Antibody Fv design against a Silvimonas cupredoxin domain-containing protein

The target was a cupredoxin domain-containing protein from Silvimonas, possibly a single domain of it: MRKHLLALALASAALTATAWAEEPYEIKIEFKDGKASPTELVVPTGKKIRVVVSNTGSQAVEFESTQLRKEKVLGPGVTSSVILAPLSAGEYTWFDDFHQTTAKGKIIAK

The starting Fv (chains H: and L:, each numbered sequentially; unprefixed residues are the target's): VH: EVQLQQSGAELVRPGASVKLSCTASGFTGAHLYIHWVKQRPEQGLEWIGRIVVEFGAARYAPKFQDKATITADTSSNTAYLQLSSLTSEDTAVYYCTRRIEGLISGLDYWGQGTTLTVSS VL: DIQMTQTTSSLSASLGDRVTISCRASQDSYKDLNWYQQKPDGTVKLLIYYASSLASGVPSRFSGSGSGTDYSLTISNLEQEDIATYFCQQKDSSPVTFGGGTKLEIK

In silico complex, binder last:
Amino acid sequence: MRKHLLALALASAALTATAWAEEPYEIKIEFKDGKASPTELVVPTGKKIRVVVSNTGSQAVEFESTQLRKEKVLGPGVTSSVILAPLSAGEYTWFDDFHQTTAKGKIIAK
Amino acid sequence: EVQLQQSGAELVRPGASVKLSCTASGFTGAHLYIHWVKQRPEQGLEWIGRIVVEFGAARYAPKFQDKATITADTSSNTAYLQLSSLTSEDTAVYYCTRRIEGLISGLDYWGQGTTLTVSS
Amino acid sequence: DIQMTQTTSSLSASLGDRVTISCRASQDSYKDLNWYQQKPDGTVKLLIYYASSLASGVPSRFSGSGSGTDYSLTISNLEQEDIATYFCQQKDSSPVTFGGGTKLEIK
Repeated sequence: MRKHLLALALASAALTATAWAEEPYEIKIEFKDGKASPTELVVPTGKKIRVVVSNTGSQAVEFESTQLRKEKVLGPGVTSSVILAPLSAGEYTWFDDFHQTTAKGKIIAK
Repeated sequence: EVQLQQSGAELVRPGASVKLSCTASGFTGAHLYIHWVKQRPEQGLEWIGRIVVEFGAARYAPKFQDKATITADTSSNTAYLQLSSLTSEDTAVYYCTRRIEGLISGLDYWGQGTTLTVSS
Repeated sequence: DIQMTQTTSSLSASLGDRVTISCRASQDSYKDLNWYQQKPDGTVKLLIYYASSLASGVPSRFSGSGSGTDYSLTISNLEQEDIATYFCQQKDSSPVTFGGGTKLEIK
């Protein structure tokens, strides 16, 4: 009797634990007046990714990635984010469309 | 219900400037991008640039950097294309077209086009 | 800048035919490629976005395919209303470039 009650309690706890939502893996990119920091970011495969993008400069910024199919325009002083579906292993380039040659980088999924 | 209404045809002399307009209506949602496209007779489509209307932030094709100025009035959802130092090479139909931020839907609505004739 | 090449500038076909229009990008476009139809009256419409997705209200006889640098637009069961010039276009938010166009005529 007591062993069966403990087994049921453990099974209930396991079911509630498996129902716990997994939070996205978070990375941050700062754009400032034609520069981006950091320029390389490593993320796990198989998890949703939250990319927090901040414009700390005085000019408009457009975070963009053709490979990720994402873009986000940011006015001066704005912080926002984009959500990525789980990535396969590889490198995914991104850039500020207003400063393509100087404000760019990649996300490395592994 | 989404419409892009462009200003009427223009006949101007070489060396002048002109300002064309494009008003978006029926739009709802995220940031509005207005793009400008040039088409000369017997030629293809050339992208001039675009503006994010809310921020007044414009970007230009290198070829048009010194020819075109794109501005916007957010209160009326109107974008403007100003062309300076006009020559016969500027004789064309000019289209405005729109895109909504974050949608991978291409340029999904086009204005009717504005004919500009530069005649000496 | 990415150059878009449509090597066929004009094309003649019969009603009911299947035609394919090609577009090549100078570098990998990651399927970020669109197709537009310009009617003789100057009206421009989006047909295909993201290489193969059909735009709203476009007949299912239009389809797109491709990846990397090579893309195509296919029109099956050609109809009289398909008389137009067709343009490919890459990247709608970076230096946007269009192909030179392919003029389709019905013989």

All structures and effects on binding described here were computed by prediction, not measured in a laboratory.

Variant 1. H:L103R + H:L107M + L:V96I replaced residues in CDR-H3 and CDR-L3 that had no steady contact with the target. The complex was predicted to be about as tight as with the starting design, which remained the current lead. H:R103 formed a salt bridge with E64 and packed against R69, K70 and E71, while the other replacements made no lasting contact. Placing a positive charge beside R69 and K70 may have offset the new bridge.

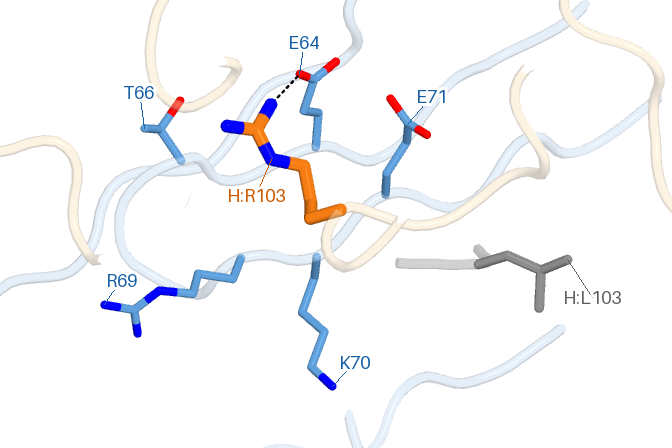
H:L103R near E64, R69 and E71, with the old binder laid onto the new pose; the old side chain is gray, the new one orange and target residues blue. Only one of the repeated predictions is pictured each time, with dashes for its possible hydrogen bonds; the description keeps to bonds found in a majority of the models.

Variant 2. H:R50G + H:F55Y + H:R99G changed the arginines that formed salt bridges with E62 and D97 (H:R50) and E71 (H:R99), and a ring resting on V73 and G75. These replacements likely made the binder far looser than the current lead. No reliable pose emerged. Losing the charge pairs with the target's acidic residues was a plausible cause, though no replacement was tested alone.

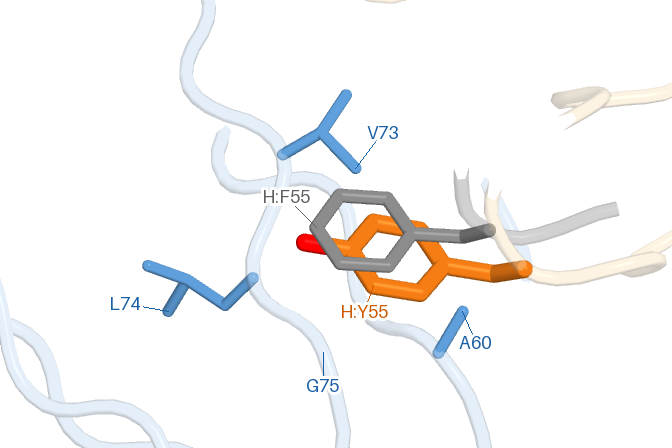
H:F55Y with A60, V73, L74 and G75.

Variant 3. L:Y30S + L:S94V replaced a CDR-L1 tyrosine lying against Q67 and a CDR-L3 serine that grazed D97 and Q100. The pair left the binder weaker in the prediction. The model could not place it confidently, so the cause was uncertain: serine offers little packing surface, and valine has no hydroxyl for polar neighbours.

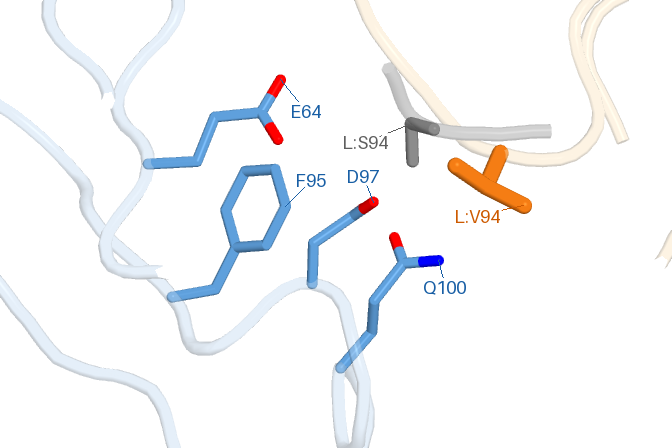
L:S94V near D97 and Q100, with the variant laid onto the earlier design's pose.

Variant 4. H:F55L changed only the CDR-H2 residue packed against V73 and G75. With it, the binder was expected to bind more tightly, and this became the current lead. Leucine kept both contacts, and the L:S94 backbone gained a hydrogen bond to Q100. A smaller hydrophobic side chain may have let the Fv settle better against the target.

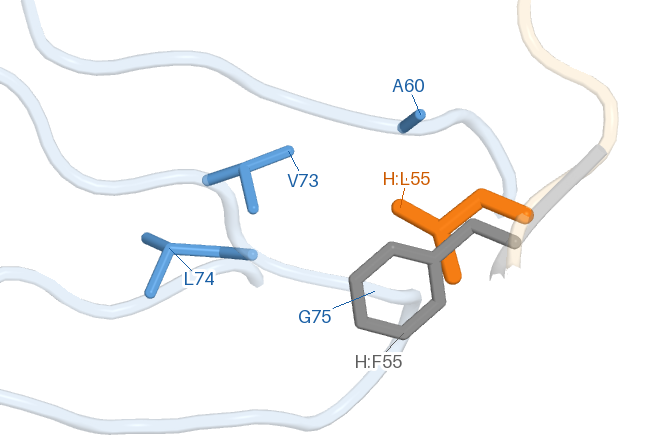
H:F55L with A60, V73, L74 and G75.

Variant 5. H:L55I + L:S93G altered that leucine, still on V73 and G75, and a CDR-L3 serine hydrogen-bonded to E64. Predicted binding rose sharply, and both replacements were carried forward. H:I55 packed only on V73, L:G93 just brushed E64, T66, F95, D97 and Q100, and H:I104 lost its contact with R69. These contacts did not explain the gain, although glycine may have let the loop fit more closely.

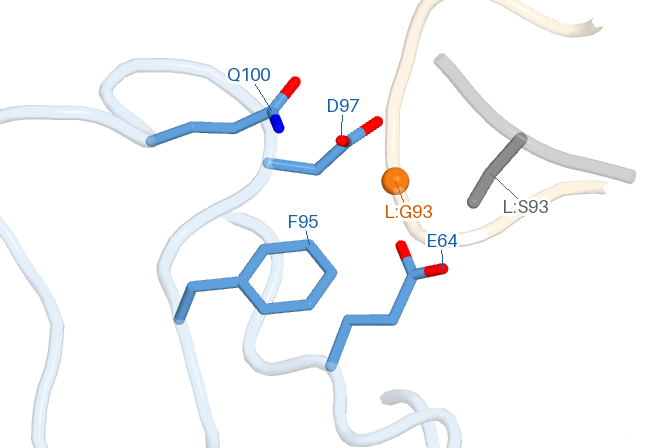
L:S93G near E64, F95, D97 and Q100, with the old binder laid onto the new pose.

Variant 6. H:Y33N + L:Y50P + L:S94Y came next. H:Y33 had hydrogen-bonded to E62 and packed on E62 and V73, L:Y50 had lain against R69, and L:S94 had hydrogen-bonded to D97 and Q100. The modelled complex was much less tight than the current lead's. H:N33 and L:P50 scarcely reached E62 and R69, and L:Y94 merely packed on Q100. L:Y30 also left T66. A new salt bridge from H:R99 to E64 apparently could not make up for the lost packing and hydrogen bonds.

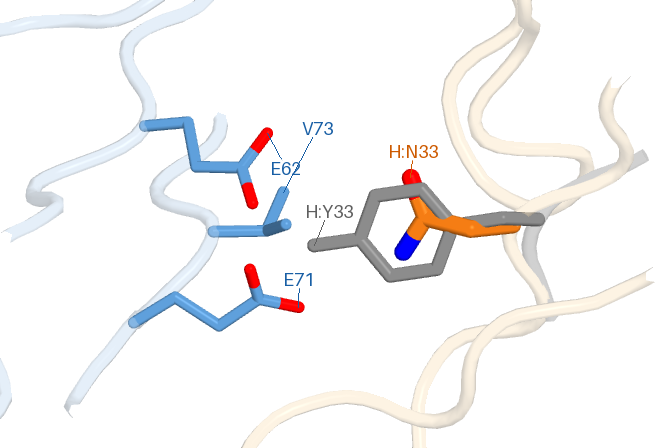
H:Y33N with E62, E71 and V73.

Variant 7. H:R59F + H:E101R + L:Y30V involved three separate loops. H:R59 had hydrogen-bonded to the D97 backbone and Q100 and packed on F98. H:E101 had lain along E71, K72 and V73, bonding to the V73 backbone, and L:Y30 had covered T66 and Q67. The combination likely made a far looser binder, and it gave no dependable pose. Phenylalanine cannot supply arginine's hydrogen bonds, and a positive charge near K72 may have added repulsion.

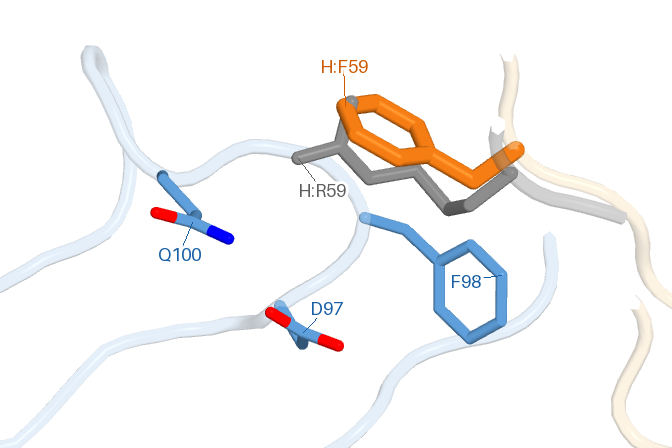
H:R59F with D97, F98 and Q100.

Variant 8. H:I55L + H:I104E + L:D32Y changed the isoleucine on V73, a CDR-H3 residue by then without steady contact, and an aspartate against T66. The set left the binder stronger by prediction and became the current lead. H:E104 formed a salt bridge with R69, L:Y32 packed on T66, and H:L55 rested on G75. H:L103 gained packing and a backbone hydrogen bond with R69, and H:Y33 bonded to E71, while H:E101 lost its packing there. Better engagement of R69 was a plausible reason, but no single replacement could be credited.

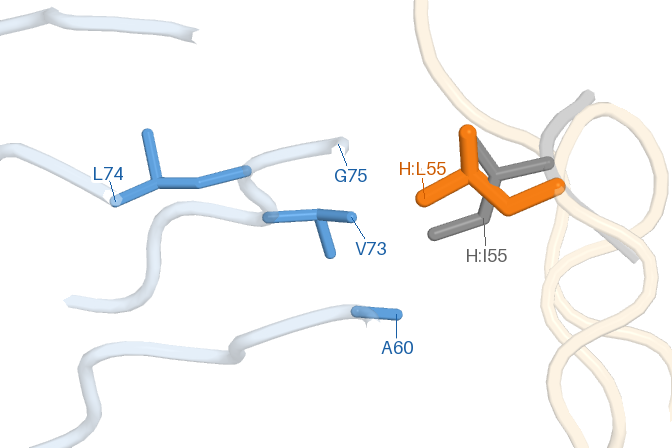
H:I55L with A60, V73, L74 and G75.

Variant 9. H:L55W + H:R59N + L:G93I replaced the leucine on G75, the arginine spanning D97, F98 and Q100, and the glycine whose backbone now bonded to E64. The binder was expected to bind far less tightly. H:W55 spread over A60, V73 and G75, but H:N59 kept only hydrogen bonds to D97, giving up the salt bridge, and L:I93 made no steady contact. Contacts with K72, R69 and T66 were lost elsewhere. Added bulk at H:55 and L:93 may have shifted the fit, compounding the loss of charge.

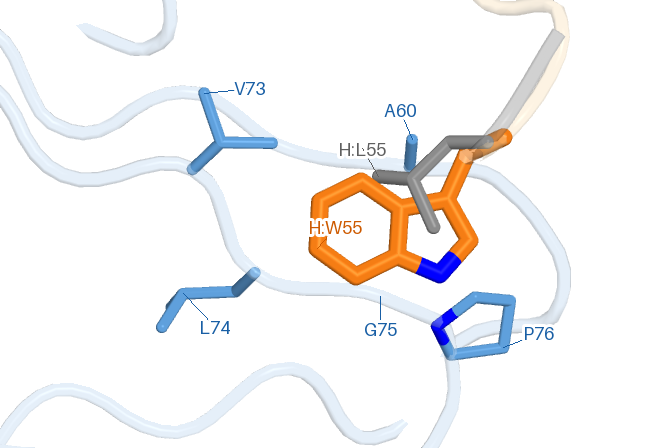
H:L55W with A60, V73, G75 and P76.

Variant 10. L:G93S alone restored the starting serine where the glycine backbone bonded to E64. Computed binding dropped steeply. Serine had no stable contact, and the heavy chain's contacts rearranged: H:Y33 lost its bond to E71, H:R50 left F98 and H:V52 left V73, despite new packing by H:L55, H:E101 and H:L103. Even a small side chain seemed to disturb the fit here, consistent with variant 9 and suggesting that glycine had contributed to the gain in variant 5.

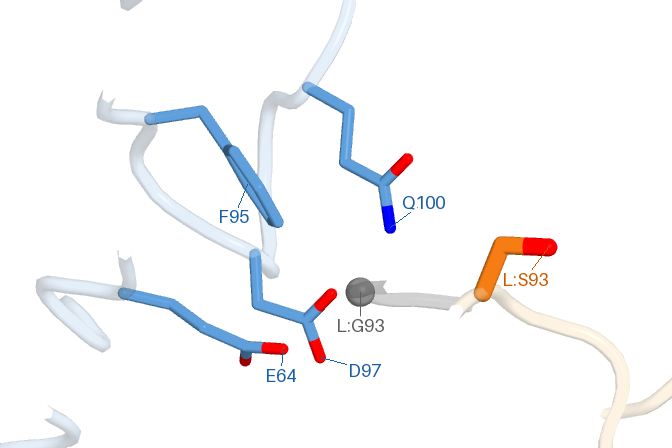
L:G93S with E64, F95, D97 and Q100.

Variant 11. H:V52Q changed a CDR-H2 valine packed against V73. The complex was predicted to be much less tight than the current lead's. Glutamine still touched V73, but H:H31 lost its packing there and H:Y33 its hydrogen bond to E71. A longer, polar side chain probably suited this hydrophobic spot poorly and displaced its neighbours.

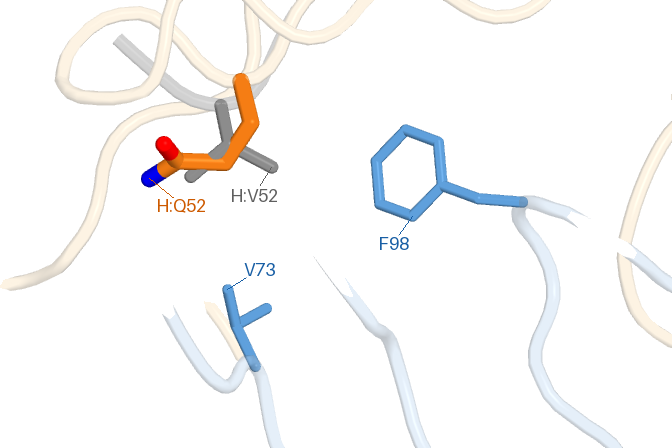
H:V52Q with V73 and F98.

Variant 12. H:Y33F removed the hydroxyl from a CDR-H1 tyrosine that hydrogen-bonded to E62 and E71 and packed on E62 and V73. This likely made the binder neither tighter nor looser, and tyrosine was retained. Phenylalanine packed against all three residues without hydrogen bonding. The ring therefore seemed to matter more than the hydroxyl, and losing the E71 bond was unlikely by itself to explain variants 10 and 11.

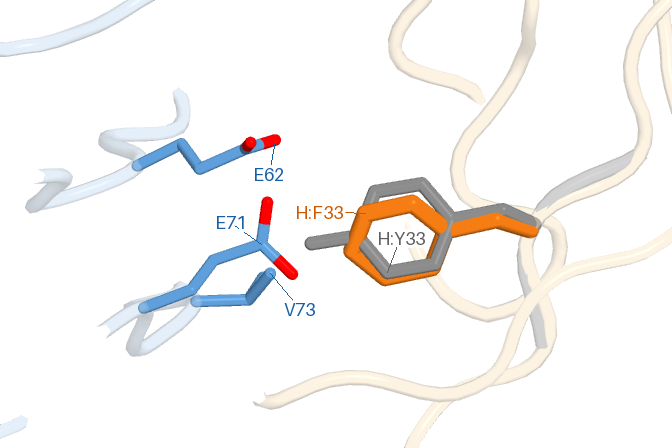
H:Y33F with E62, E71 and V73.

Variant 13. H:A57L + L:K91Q replaced an alanine against F98 and a CDR-L3 lysine that formed salt bridges with E64 and E71 and a backbone hydrogen bond with T66. The pair left a far weaker predicted binder, with no trustworthy pose. Neutral glutamine could not balance the glutamates, and leucine may have crowded F98; either could have been responsible.

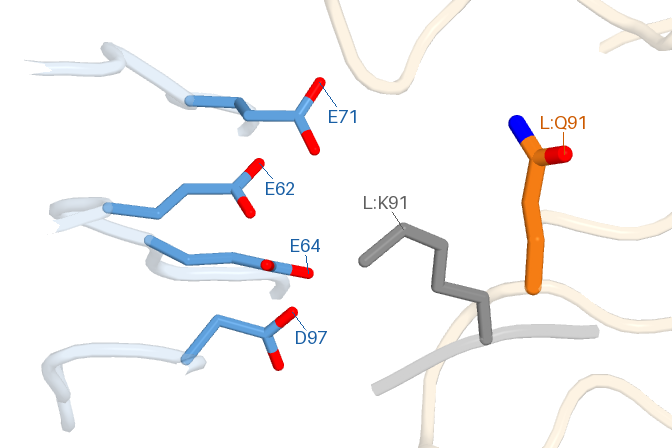
L:K91Q with E62, E64, E71 and D97.

Variant 14. L:Y32M + L:S94R changed the tyrosine on T66 and the serine hydrogen-bonded to D97 and Q100. With these, the binder was expected to bind much less tightly. L:M32 packed on T66 and R69, and L:R94 packed on F95 and Q100, bonding to Q100 but no longer to D97. H:Y33 lost its contacts with E62 and its bond to E71, although H:L103 reached E64 and L:Y50 bonded to R69. Arginine may have been too long to take serine's place beside D97.

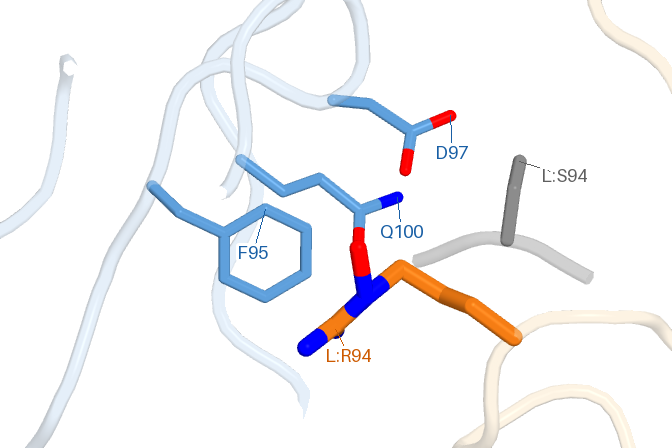
L:S94R with F95, D97 and Q100.

Variant 15. H:L103E + L:Y30E replaced the leucine lying across T66, R69 and E71, with its backbone bonded to R69, and the tyrosine on T66 and Q67. Modelled binding fell sharply. L:E30 kept its packing and H:E104 gained some on R69, but H:E103 only skimmed R69 and K70. The H:Y33–E71, H:R50–F98 and L:D92–Q100 contacts disappeared. Since arginine had been tolerated at H:103 in variant 1, repulsion from E64 and E71 was a plausible cause, though L:Y30E may have contributed.

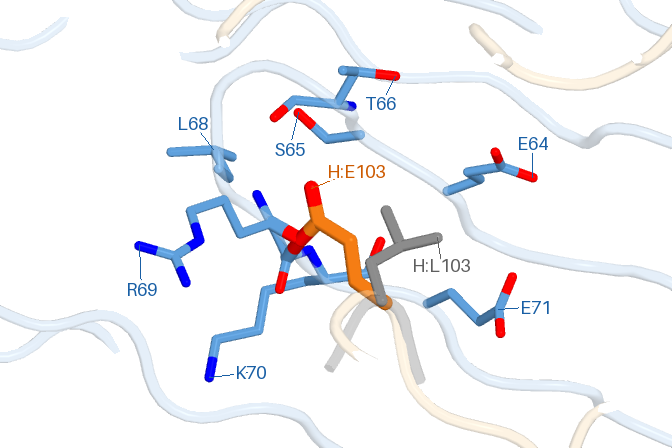
H:L103E with E64, T66, R69, K70 and E71.

The best design overall was variant 8, which differed from the start by H:F55L + H:I104E + L:D32Y + L:S93G. It had a confidently modelled interface and was predicted to bind far more tightly than the starting Fv.

Its sequence: VH: EVQLQQSGAELVRPGASVKLSCTASGFTGAHLYIHWVKQRPEQGLEWIGRIVVELGAARYAPKFQDKATITADTSSNTAYLQLSSLTSEDTAVYYCTRRIEGLESGLDYWGQGTTLTVSS VL: DIQMTQTTSSLSASLGDRVTISCRASQDSYKYLNWYQQKPDGTVKLLIYYASSLASGVPSRFSGSGSGTDYSLTISNLEQEDIATYFCQQKDGSPVTFGGGTKLEIK

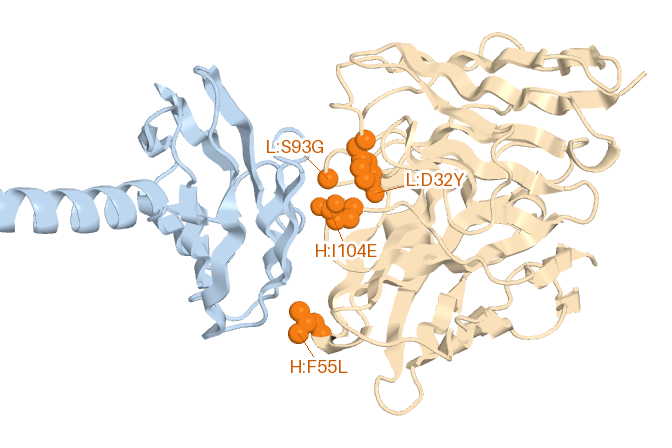
The final complex, with the target pale blue, the binder pale orange and side chains that differ from the start as orange spheres.

The predictions favored a binder that met the target's acidic residues with positive charges: H:R50 at E62 and D97, H:R59 at D97, H:R99 at E71 and L:K91 at E64 and E71. Every variant lacking one of these had far weaker predicted binding, although each carried other replacements too. The basic R69 was met by acidic H:E104, with H:L103 and L:Y50 packed alongside.

Around V73 and G75, the predictions favored hydrophobic side chains of modest size, with valine at H:52 and leucine or isoleucine at H:55, next to an aromatic ring at H:33 whose hydroxyl was optional. The best design also kept H:E101 bonded to the V73 backbone, a small H:A57 against F98, and tyrosines at L:30 and L:32 over T66 and Q67. In CDR-L3, glycine at L:93 and serine at L:94 appeared to let the backbone reach E64, D97 and Q100.

The clearest things to avoid, by these predictions, were a side chain at L:93 and a long polar residue at H:52. Larger residues at L:94, an acid at H:103 and loss of the L:30 tyrosine were also disfavored, though only in combination with other replacements.